# Substitutions in a minibinder directed at NicR

The binder covers a mostly helical surface of NicR, an HTH-type transcriptional repressor from Alphaproteobacteria. This surface combines exposed nonpolar side chains, short loops and several arginines.

Target sequence: MQERTGQDRSSPGGKEEPARPGSAADQRAQRGFDLGILPELVGYNIRRAQVLVFQDFARRIERHRITPGQFGVLTIIHRNAGLNQSDLGQAMGVDRSTVVAVIGRLEKRGLVERRPAPNDRRSYALHLSPQGETLYDVLAGDVRAHDEGVTEALDAGERAELIALLKKLNGNGAS

Starting binder, 78 residues: MSKYTEKEMIKLALAFSESEDDDGGSEISAEEYIEILEELYLKNKRFQELANQAGLFLMSLSKEEKKEYASIFRELLQ

This is the structural model for those sequences.
């Protein structure tokens, strides 16, 4: 029997394994069962990498009481000061009601400010507060450390190529 | 969400996730739903692990993500 059906489902919710070099988890899983063609599939490898990367990311920003989604919002506002909530929703790929809720919570924490838009469109221009800018600088440092850590087994050329290949894969699926 | 226990938050969010309404016709608003997702992500390690595993990075109100969250909430309530 070469095929394992159990691996085509979401993994259990545990994070039993610490962060590891890229093939160690595959070798451990193979010792338990014959995985057949699964380790040769792009989707299988993307899924396993995603779990490790997201777990490390969450661990590093956890102490700041910021979710990955909130970090994304802070990043977009930081890079695009003055954008409105509709633009933010488009940039994040989420509905407007979600954006309103997330912005409200970040504003309540004193991290984001709604300012009157210059052209009187009855919309708000979004900015990071001084506290938000300070927190963002710390978060960005932690995220850089995360990115370097999870790609430690890759040299700079390999890291750049991996990113380029993933972007190419994502673009090929758009049409 | 200081007025709900963690178990109450999970049950309310599950009901919202299973709702067909865009804003959820449940006992909580869409804003409260997002707040519960954020609180659970920060305070409940099992929820965090399951959400990360499912790639639920952007905590949205989309029907697809609500369906995935419902699956997680059902697991947490077992």
């Amino acid at each position: 029997m070469q095929e394992r059906t159990g691996q085509d489902r979401s993994s259990p919710g545990g994070k039993e394994e610490p962060a590891r070099p890229g093939s160690a988890a595959d070798q451990r899983a193979q010792r338990g069962f014959d995985l057949g063609i699964l380790p040769e599939l792009v989707g299988y490898n993307i899924r396993r990498a995603q779990v490790l990367v997201f777990q490390d990311f969450a661990r590093r920003i956890e102490r700041h009481r910021i979710t990955p989604g909130q970090f994304g919002v802070l990043t977009i506002i930081h890079r695009n000061a003055g954008l409105n909530q509709s633009d933010l929703g488009q940039a994040m790929g989420v509905d407007r009601s979600t954006v309103v809720a997330v912005i409200g919570r970040l504003e309540k924490r004193g991290l984001v400010e709604r300012r009157p838009a210059p052209n009187d469109r009855r919309s708000y221009a979004l900015h990071l507060s001084p506290q938000g800018e300070t927190l963002y600088d710390v978060l960005a440092g932690d995220v850089r450390a995360h990115d370097e850590g999870v790609t430690e087994a890759l040299d700079a050329g390999e890291r750049a190529e991996l990113i380029a290949l993933l972007k190419k894969l994502n673009g090929n699926g758009a049409s | 969400m200081s007025k709900y226990t963690e178990k109450e938050m999970i049950k309310l969010a599950l009901a919202f996730s299973e709702s067909e309404d865009d804003d959820g016709g449940s006992e909580i608003s869409a804003e409260e739903y997002i707040e519960i997702l954020e609180e659970l992500y920060l305070k409940n390690k099992r929820f965090q692990e399951l959400a990360n595993q499912a790639g639920l990075f952007l905590m949205s109100l989309s029907k697809e993500e609500k369906k995935e969250y419902a699956s997680i909430f059902r697991e947490l309530l077992q």

All structures and binding outcomes here are predictions, with no experimental measurements behind them. Each mutant is made from, and compared with, the incumbent, the best binder so far.

## 1. N52I and F57Q

Binder N52, in helix 3, lies against target F54, while binder loop residue F57 meets target F54, F57, P68 and G69. The mutant's affinity probably rises above that of the starting design, and it becomes the incumbent.

I52 keeps a backbone hydrogen bond to target Q50 and packs against target V51, F54 and Q55, whereas Q57 retains only target F54. Broader nonpolar packing by isoleucine may outweigh the lost ring, although neither substitution is tested alone.

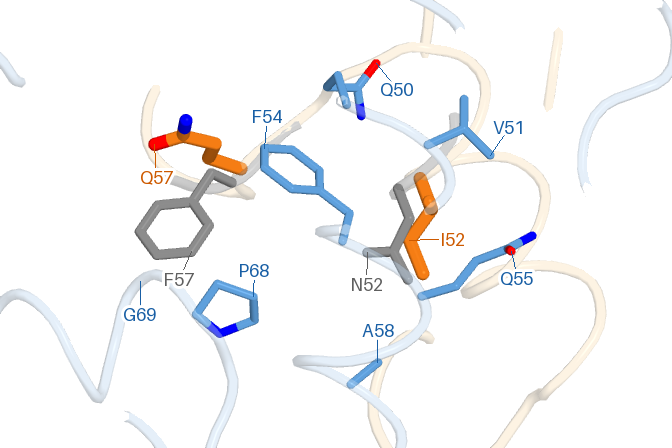
N52I and F57Q near target V51, F54, Q55 and P68, with old side chains gray, new ones orange and target residues blue. These views use one predicted model apiece and draw its polar contacts as dashes; the discussion ignores those that don't recur across predictions.

## 2. L42Q

Binder L42, in helix 2, rests on target loop residues R65, I66 and T67. Carrying L42Q, the design is predicted to bind more weakly than the incumbent, so leucine stays. Glutamine hydrogen-bonds to target R65 but gives up the packing, suggesting that this loop prefers a nonpolar partner.

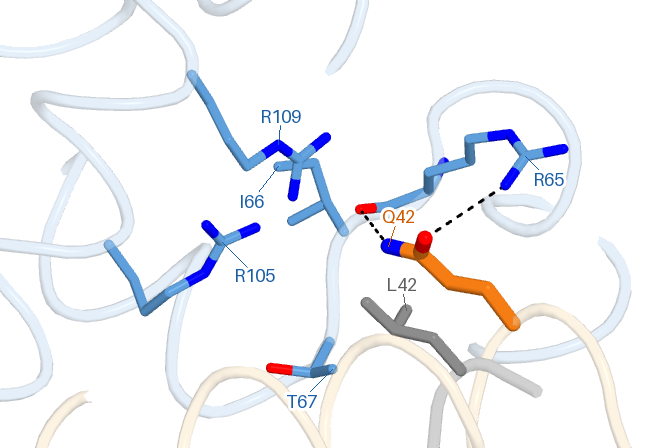
L42Q beside target R65, I66 and T67.

## 3. M59T

Binder loop residue M59 contacts target G69 and V94. The predicted classification of M59T is affinity-reducing, and the incumbent stands. Threonine only grazes target G69, M92 and V94, and binder L61 loses its backbone hydrogen bond to target D95. In this setting, the shorter side chain apparently surrenders contact without compensation.

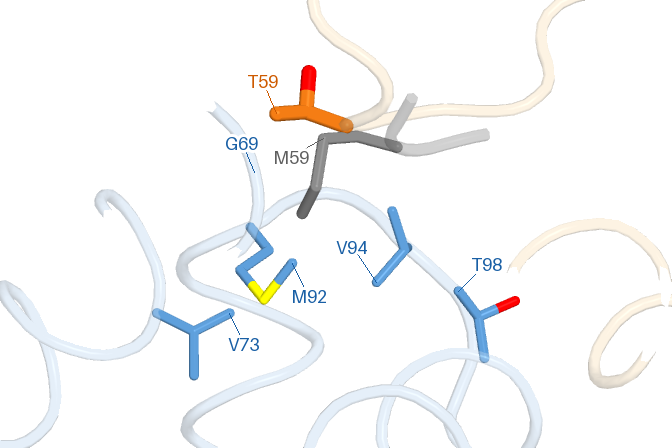
M59T with target G69, M92 and V94.

## 4. E49W and A54P

In binder helix 3, E49 has no steady target contact and A54 brushes target R47. The computed effect of E49W with A54P on binding is strongly detrimental, and both are dropped. No reliable binding arrangement emerges. Proline lacks a backbone amide hydrogen and may disrupt the helix, but tryptophan could also contribute.

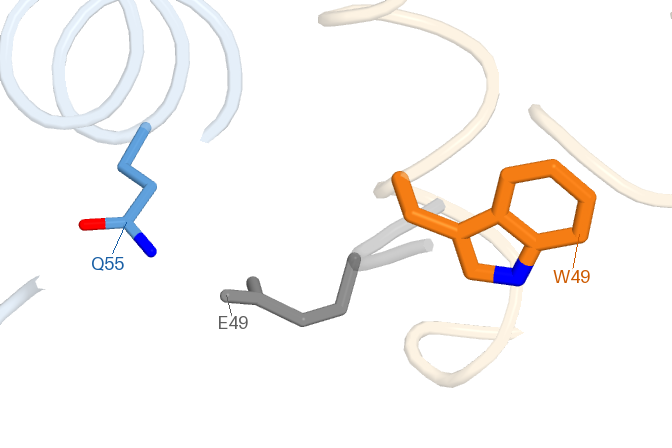
E49W near target Q55, overlaid on the incumbent's pose.

## 5. I34L, E35Y and E38T

Along binder helix 2, I34 contacts target T98 and A101, while E35 and E38 lie against target R105, E38 forming a salt bridge. Following these substitutions, predicted affinity decreases sharply, and the incumbent remains. The mutant cannot be placed with confidence. Removing two negative charges beside an arginine is a plausible cause, though inseparable from I34L.

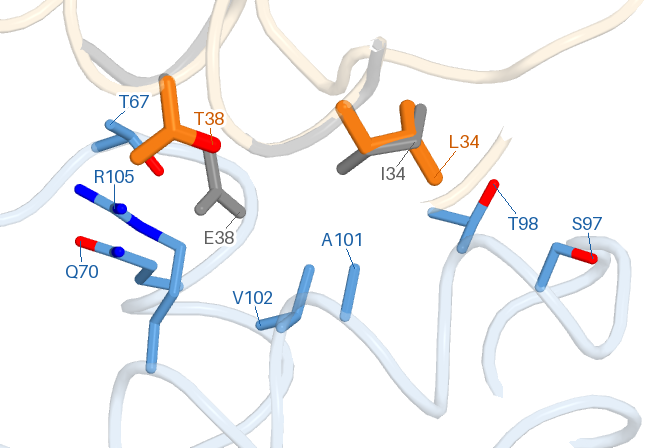
E38T and I34L near target T98, A101 and R105, overlaid on the incumbent's pose.

## 6. E31V, Y41Q and L61H

In binder helix 2, E31 touches target A101, and Y41 covers target T67 and P68. Binder loop residue L61 contacts target D95. The mutant's predicted affinity sinks below the incumbent's, and it is set aside.

V31 reaches target S97, V100 and A101, and H61 hydrogen-bonds to target D95 and S97. However, Q41 keeps only target T67, and binder E38 loses its salt bridge to target R105. These losses may outweigh the gains.

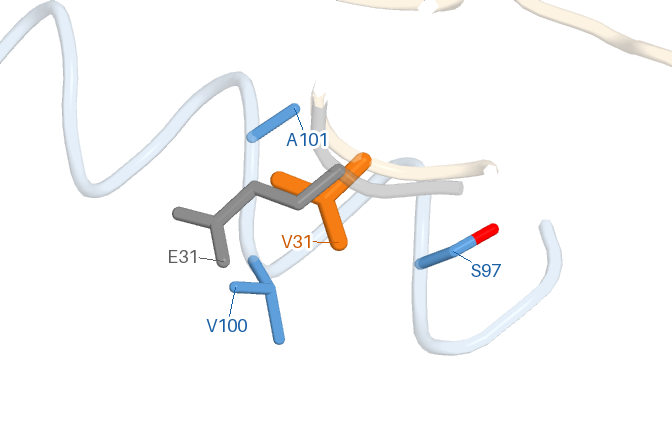
E31V with target S97, V100 and A101.

## 7. Q48V and I52V

In binder helix 3, Q48 skims target A58, and I52 packs against target V51, F54 and Q55. With both valines, the design is expected to bind far more weakly, and the incumbent is kept. The complex is too uncertain for contacts to be assigned. Valine's shorter reach and modest helix propensity could both matter.

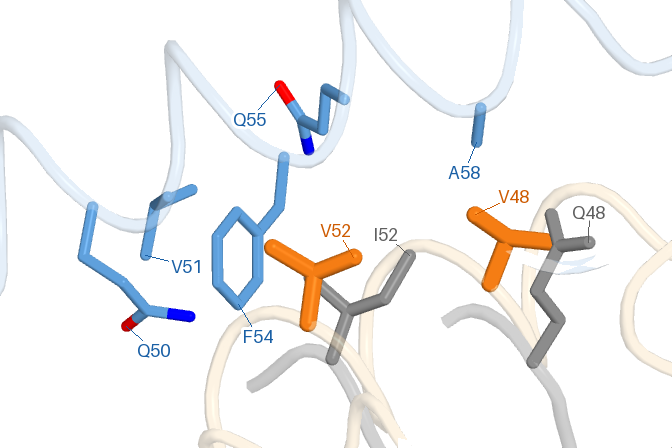
I52V and Q48V with target V51, F54, Q55 and A58.

## 8. I52L and M59F

Binder I52 occupies the patch around target F54, and binder M59 meets target G69 and V94. The pair is predicted to be strongly affinity-reducing and is not retained. Without a dependable pose, the cause is unclear: leucine's different branching may fit poorly, or the rigid phenylalanine may crowd the loop.

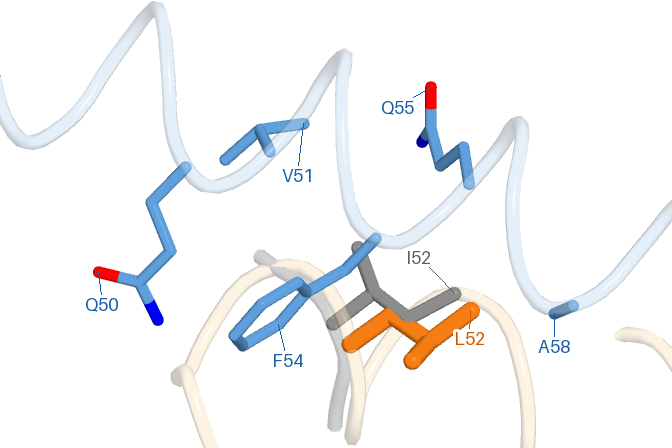
I52L with target Q50, V51, F54 and Q55.

## 9. D22N, L42F and K43E

Binder loop residue D22 has no stable target partner. In helix 2, L42 covers target R65 to T67, and K43 sits near the like charge of target R65. The modelled effect of the three substitutions on binding is favorable, and all pass into the new incumbent.

N22 hydrogen-bonds to target S97, F42 extends the packing to target E62, and E43 forms a salt bridge with target R65. Turning repulsion into attraction is a likely benefit, but any of the three may contribute.

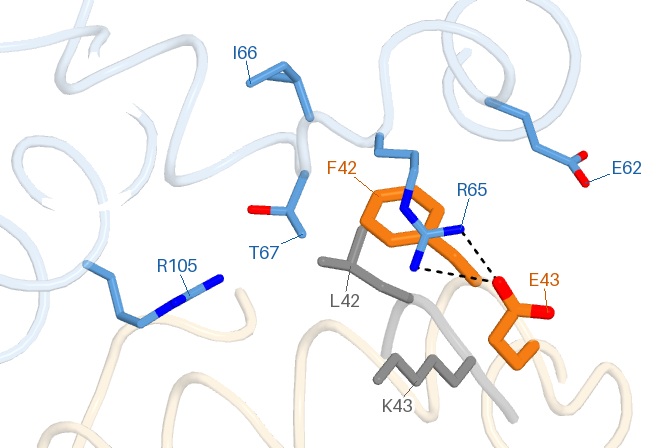
L42F and K43E with target E62, R65, I66 and T67.

## 10. M59L

Binder M59 now lies against target G69, V73, M92 and V102. Following M59L, predicted affinity is roughly maintained, and the incumbent keeps methionine. Leucine preserves these contacts except target M92, so it seems an adequate nonpolar replacement.

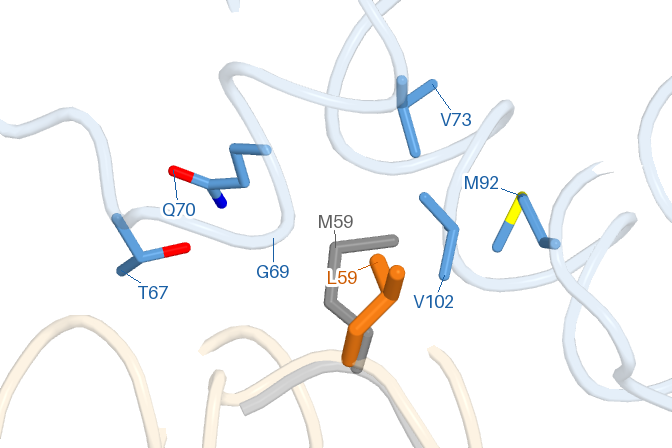
M59L among target G69, V73, M92 and V102.

## 11. I34H, L56Y and Q57M

Binder I34 packs against target A101 and R105. In the binder loop, L56 lightly touches target F54, and Q57 grazes target T67 and G69. The mutant's computed affinity falls below the incumbent's, and it is discarded.

M57 gains packing against target F54 and P68 and a backbone hydrogen bond to target G69. H34, however, loses target R105, and Y56 finds no steady partner. A looser fit along helix 2 may be responsible.

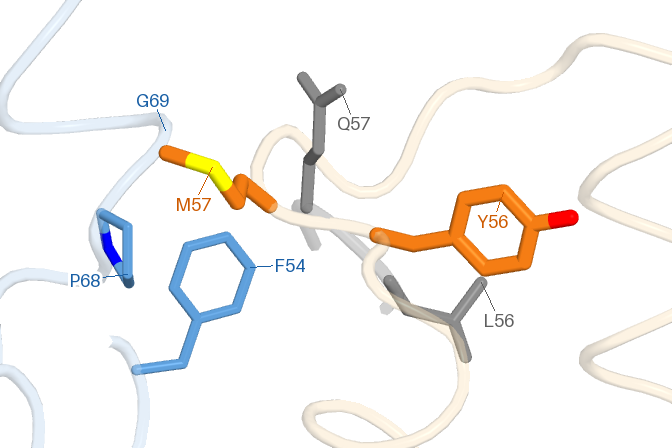
Q57M and L56Y with target F54, P68 and G69.

## 12. E38N and K45V

Binder E38 hydrogen-bonds to target Q70 and forms salt bridges with target R105 and R109. Binder K45, in helix 3, has no persistent contact. Carrying both substitutions, the design is predicted to be a weaker binder, so neither is kept.

N38 retains the hydrogen bond but loses the salt bridges, and V45 stays unengaged. The missing negative charge is the likeliest explanation, although valine may also affect its helix.

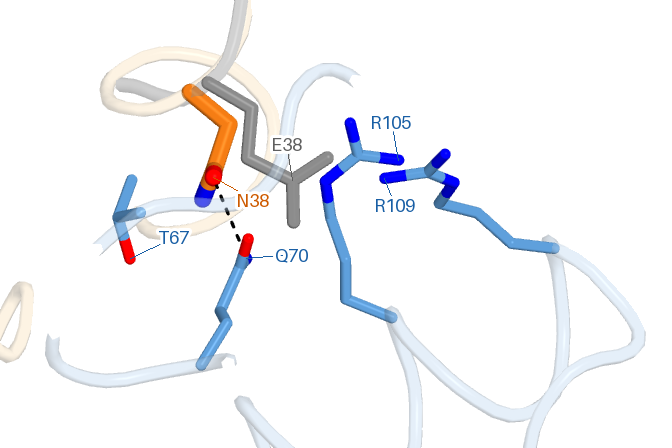
E38N with target Q70, R105 and R109.

## 13. E39D

Binder E39, in helix 2, makes only marginal contact with target R65. The predicted classification of E39D is approximately affinity-neutral, leaving the incumbent in place. Aspartate forms a salt bridge with that arginine without evident benefit, perhaps because the charge is unchanged.

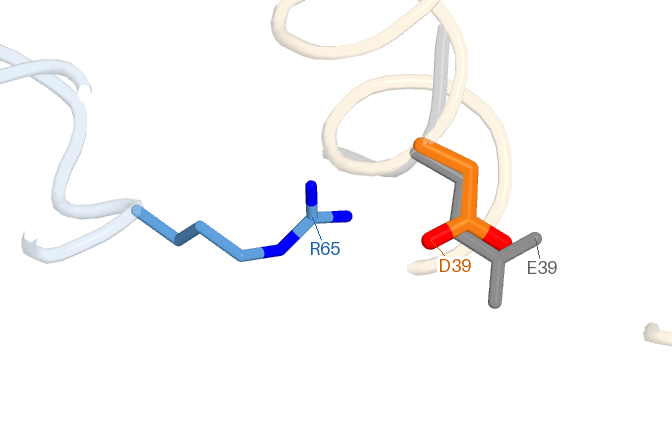
E39D beside target R65.

## 14. A30Y and Y41D

In binder helix 2, A30 brushes target A101, and Y41 lightly contacts target A58, T67 and P68. The expected effect of this pair on binding is severely detrimental, and the incumbent holds. No trustworthy pose results, and such light contacts do not explain so large a change. Added bulk at 30 or a poorly accommodated charge at 41 might be involved.

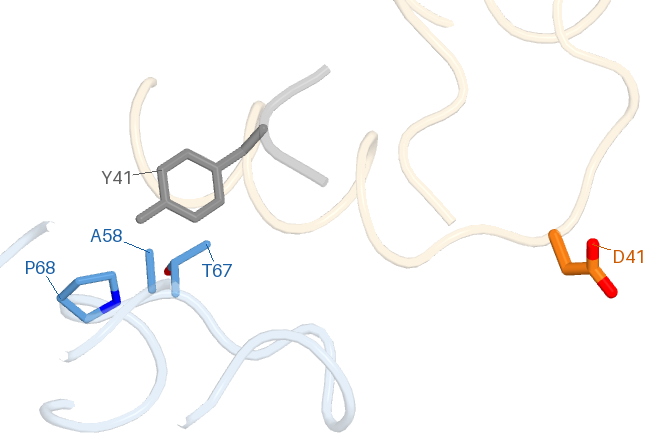
Y41D near target A58, T67 and P68, overlaid on the incumbent's pose.

## 15. M59T

The substitution from mutant 3 recurs in a binder carrying N22, F42 and E43, where M59 contacts target G69, V73, M92 and V102. Following M59T, predicted affinity increases, and this mutant becomes the incumbent.

T59 packs against target G69 and Q70. Nearby, binder Q57 gains hydrogen bonds to target T67 and G69, while binder E31 gains a salt bridge to target K108. The smaller residue may let the loop settle differently in this background. The same substitution can thus have opposite predicted effects depending on the rest of the sequence.

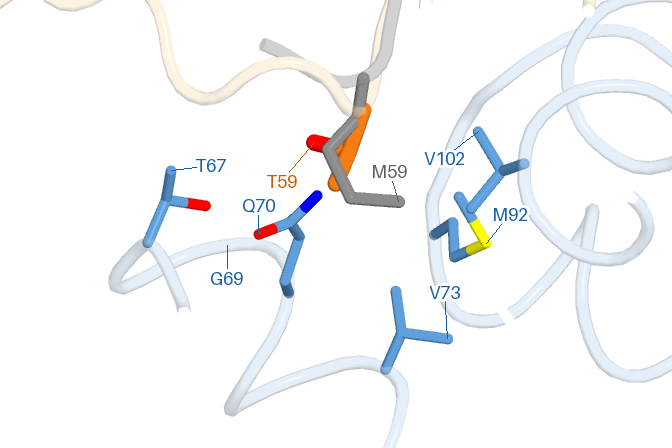
M59T with target T67, G69, Q70 and V73.

## 16. I34L, E49Y and Q53W

Binder I34 rests on target A101, V102 and R105. In helix 3, E49 lacks a steady partner, and Q53 has a backbone hydrogen bond to target R47. The mutant's predicted affinity drops below the incumbent's, and it is not adopted.

Y49 reaches target Q55, and W53 covers target R47 and V51. Meanwhile, L34 loses target R105, and binder Q57 loses its packing against target F54 and P68 and its bond to target T67. The new aromatic contacts may come at the expense of more useful ones.

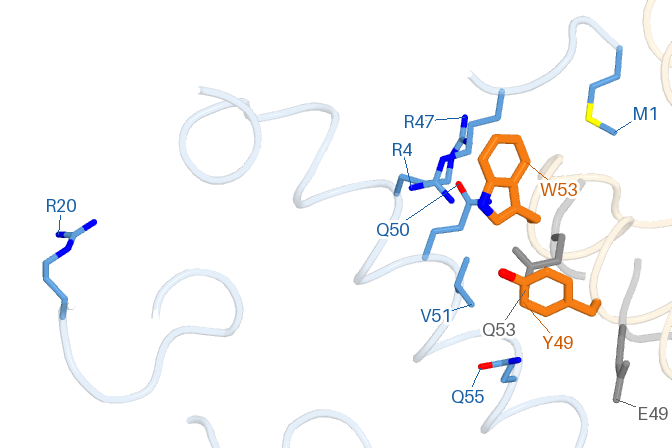
Q53W and E49Y with target R47, Q50, V51 and Q55.

## Final design and target preferences

The best design overall is mutant 15, carrying D22N, L42F, K43E, N52I, F57Q and M59T. It is predicted to bind far better than the starting design, with a confidently modelled interface.

Final sequence: MSKYTEKEMIKLALAFSESEDNDGGSEISAEEYIEILEELYFENKRFQELAIQAGLQLTSLSKEEKKEYASIFRELLQ

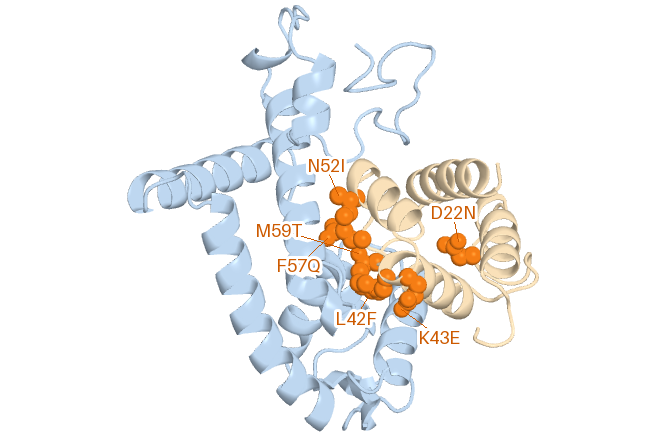
The final complex, with the target pale blue, the binder pale orange and side chains that differ from the start as orange spheres.

The predictions favor an acidic face on binder helix 2: E31, E35 and E38 opposite target R105, K108 and R109, and acidic residues at 39 and 43 opposite target R65. Nonpolar packing accompanies these charges, with binder I34 against target A101 and V102, and binder Y41 and F42 over the target's R65 to T67 loop.

They also favor isoleucine at binder position 52, against target V51, F54 and Q55. In the following loop, binder Q57 and T59 fit along target T67 to Q70, although threonine is preferred only with the substitutions of mutant 9 present.

The predictions disfavor glutamine at 42. Less certainly, because these substitutions come in combinations, they argue against neutralizing E38, replacing I34, Y41 or I52, and introducing proline or tryptophan into helix 3.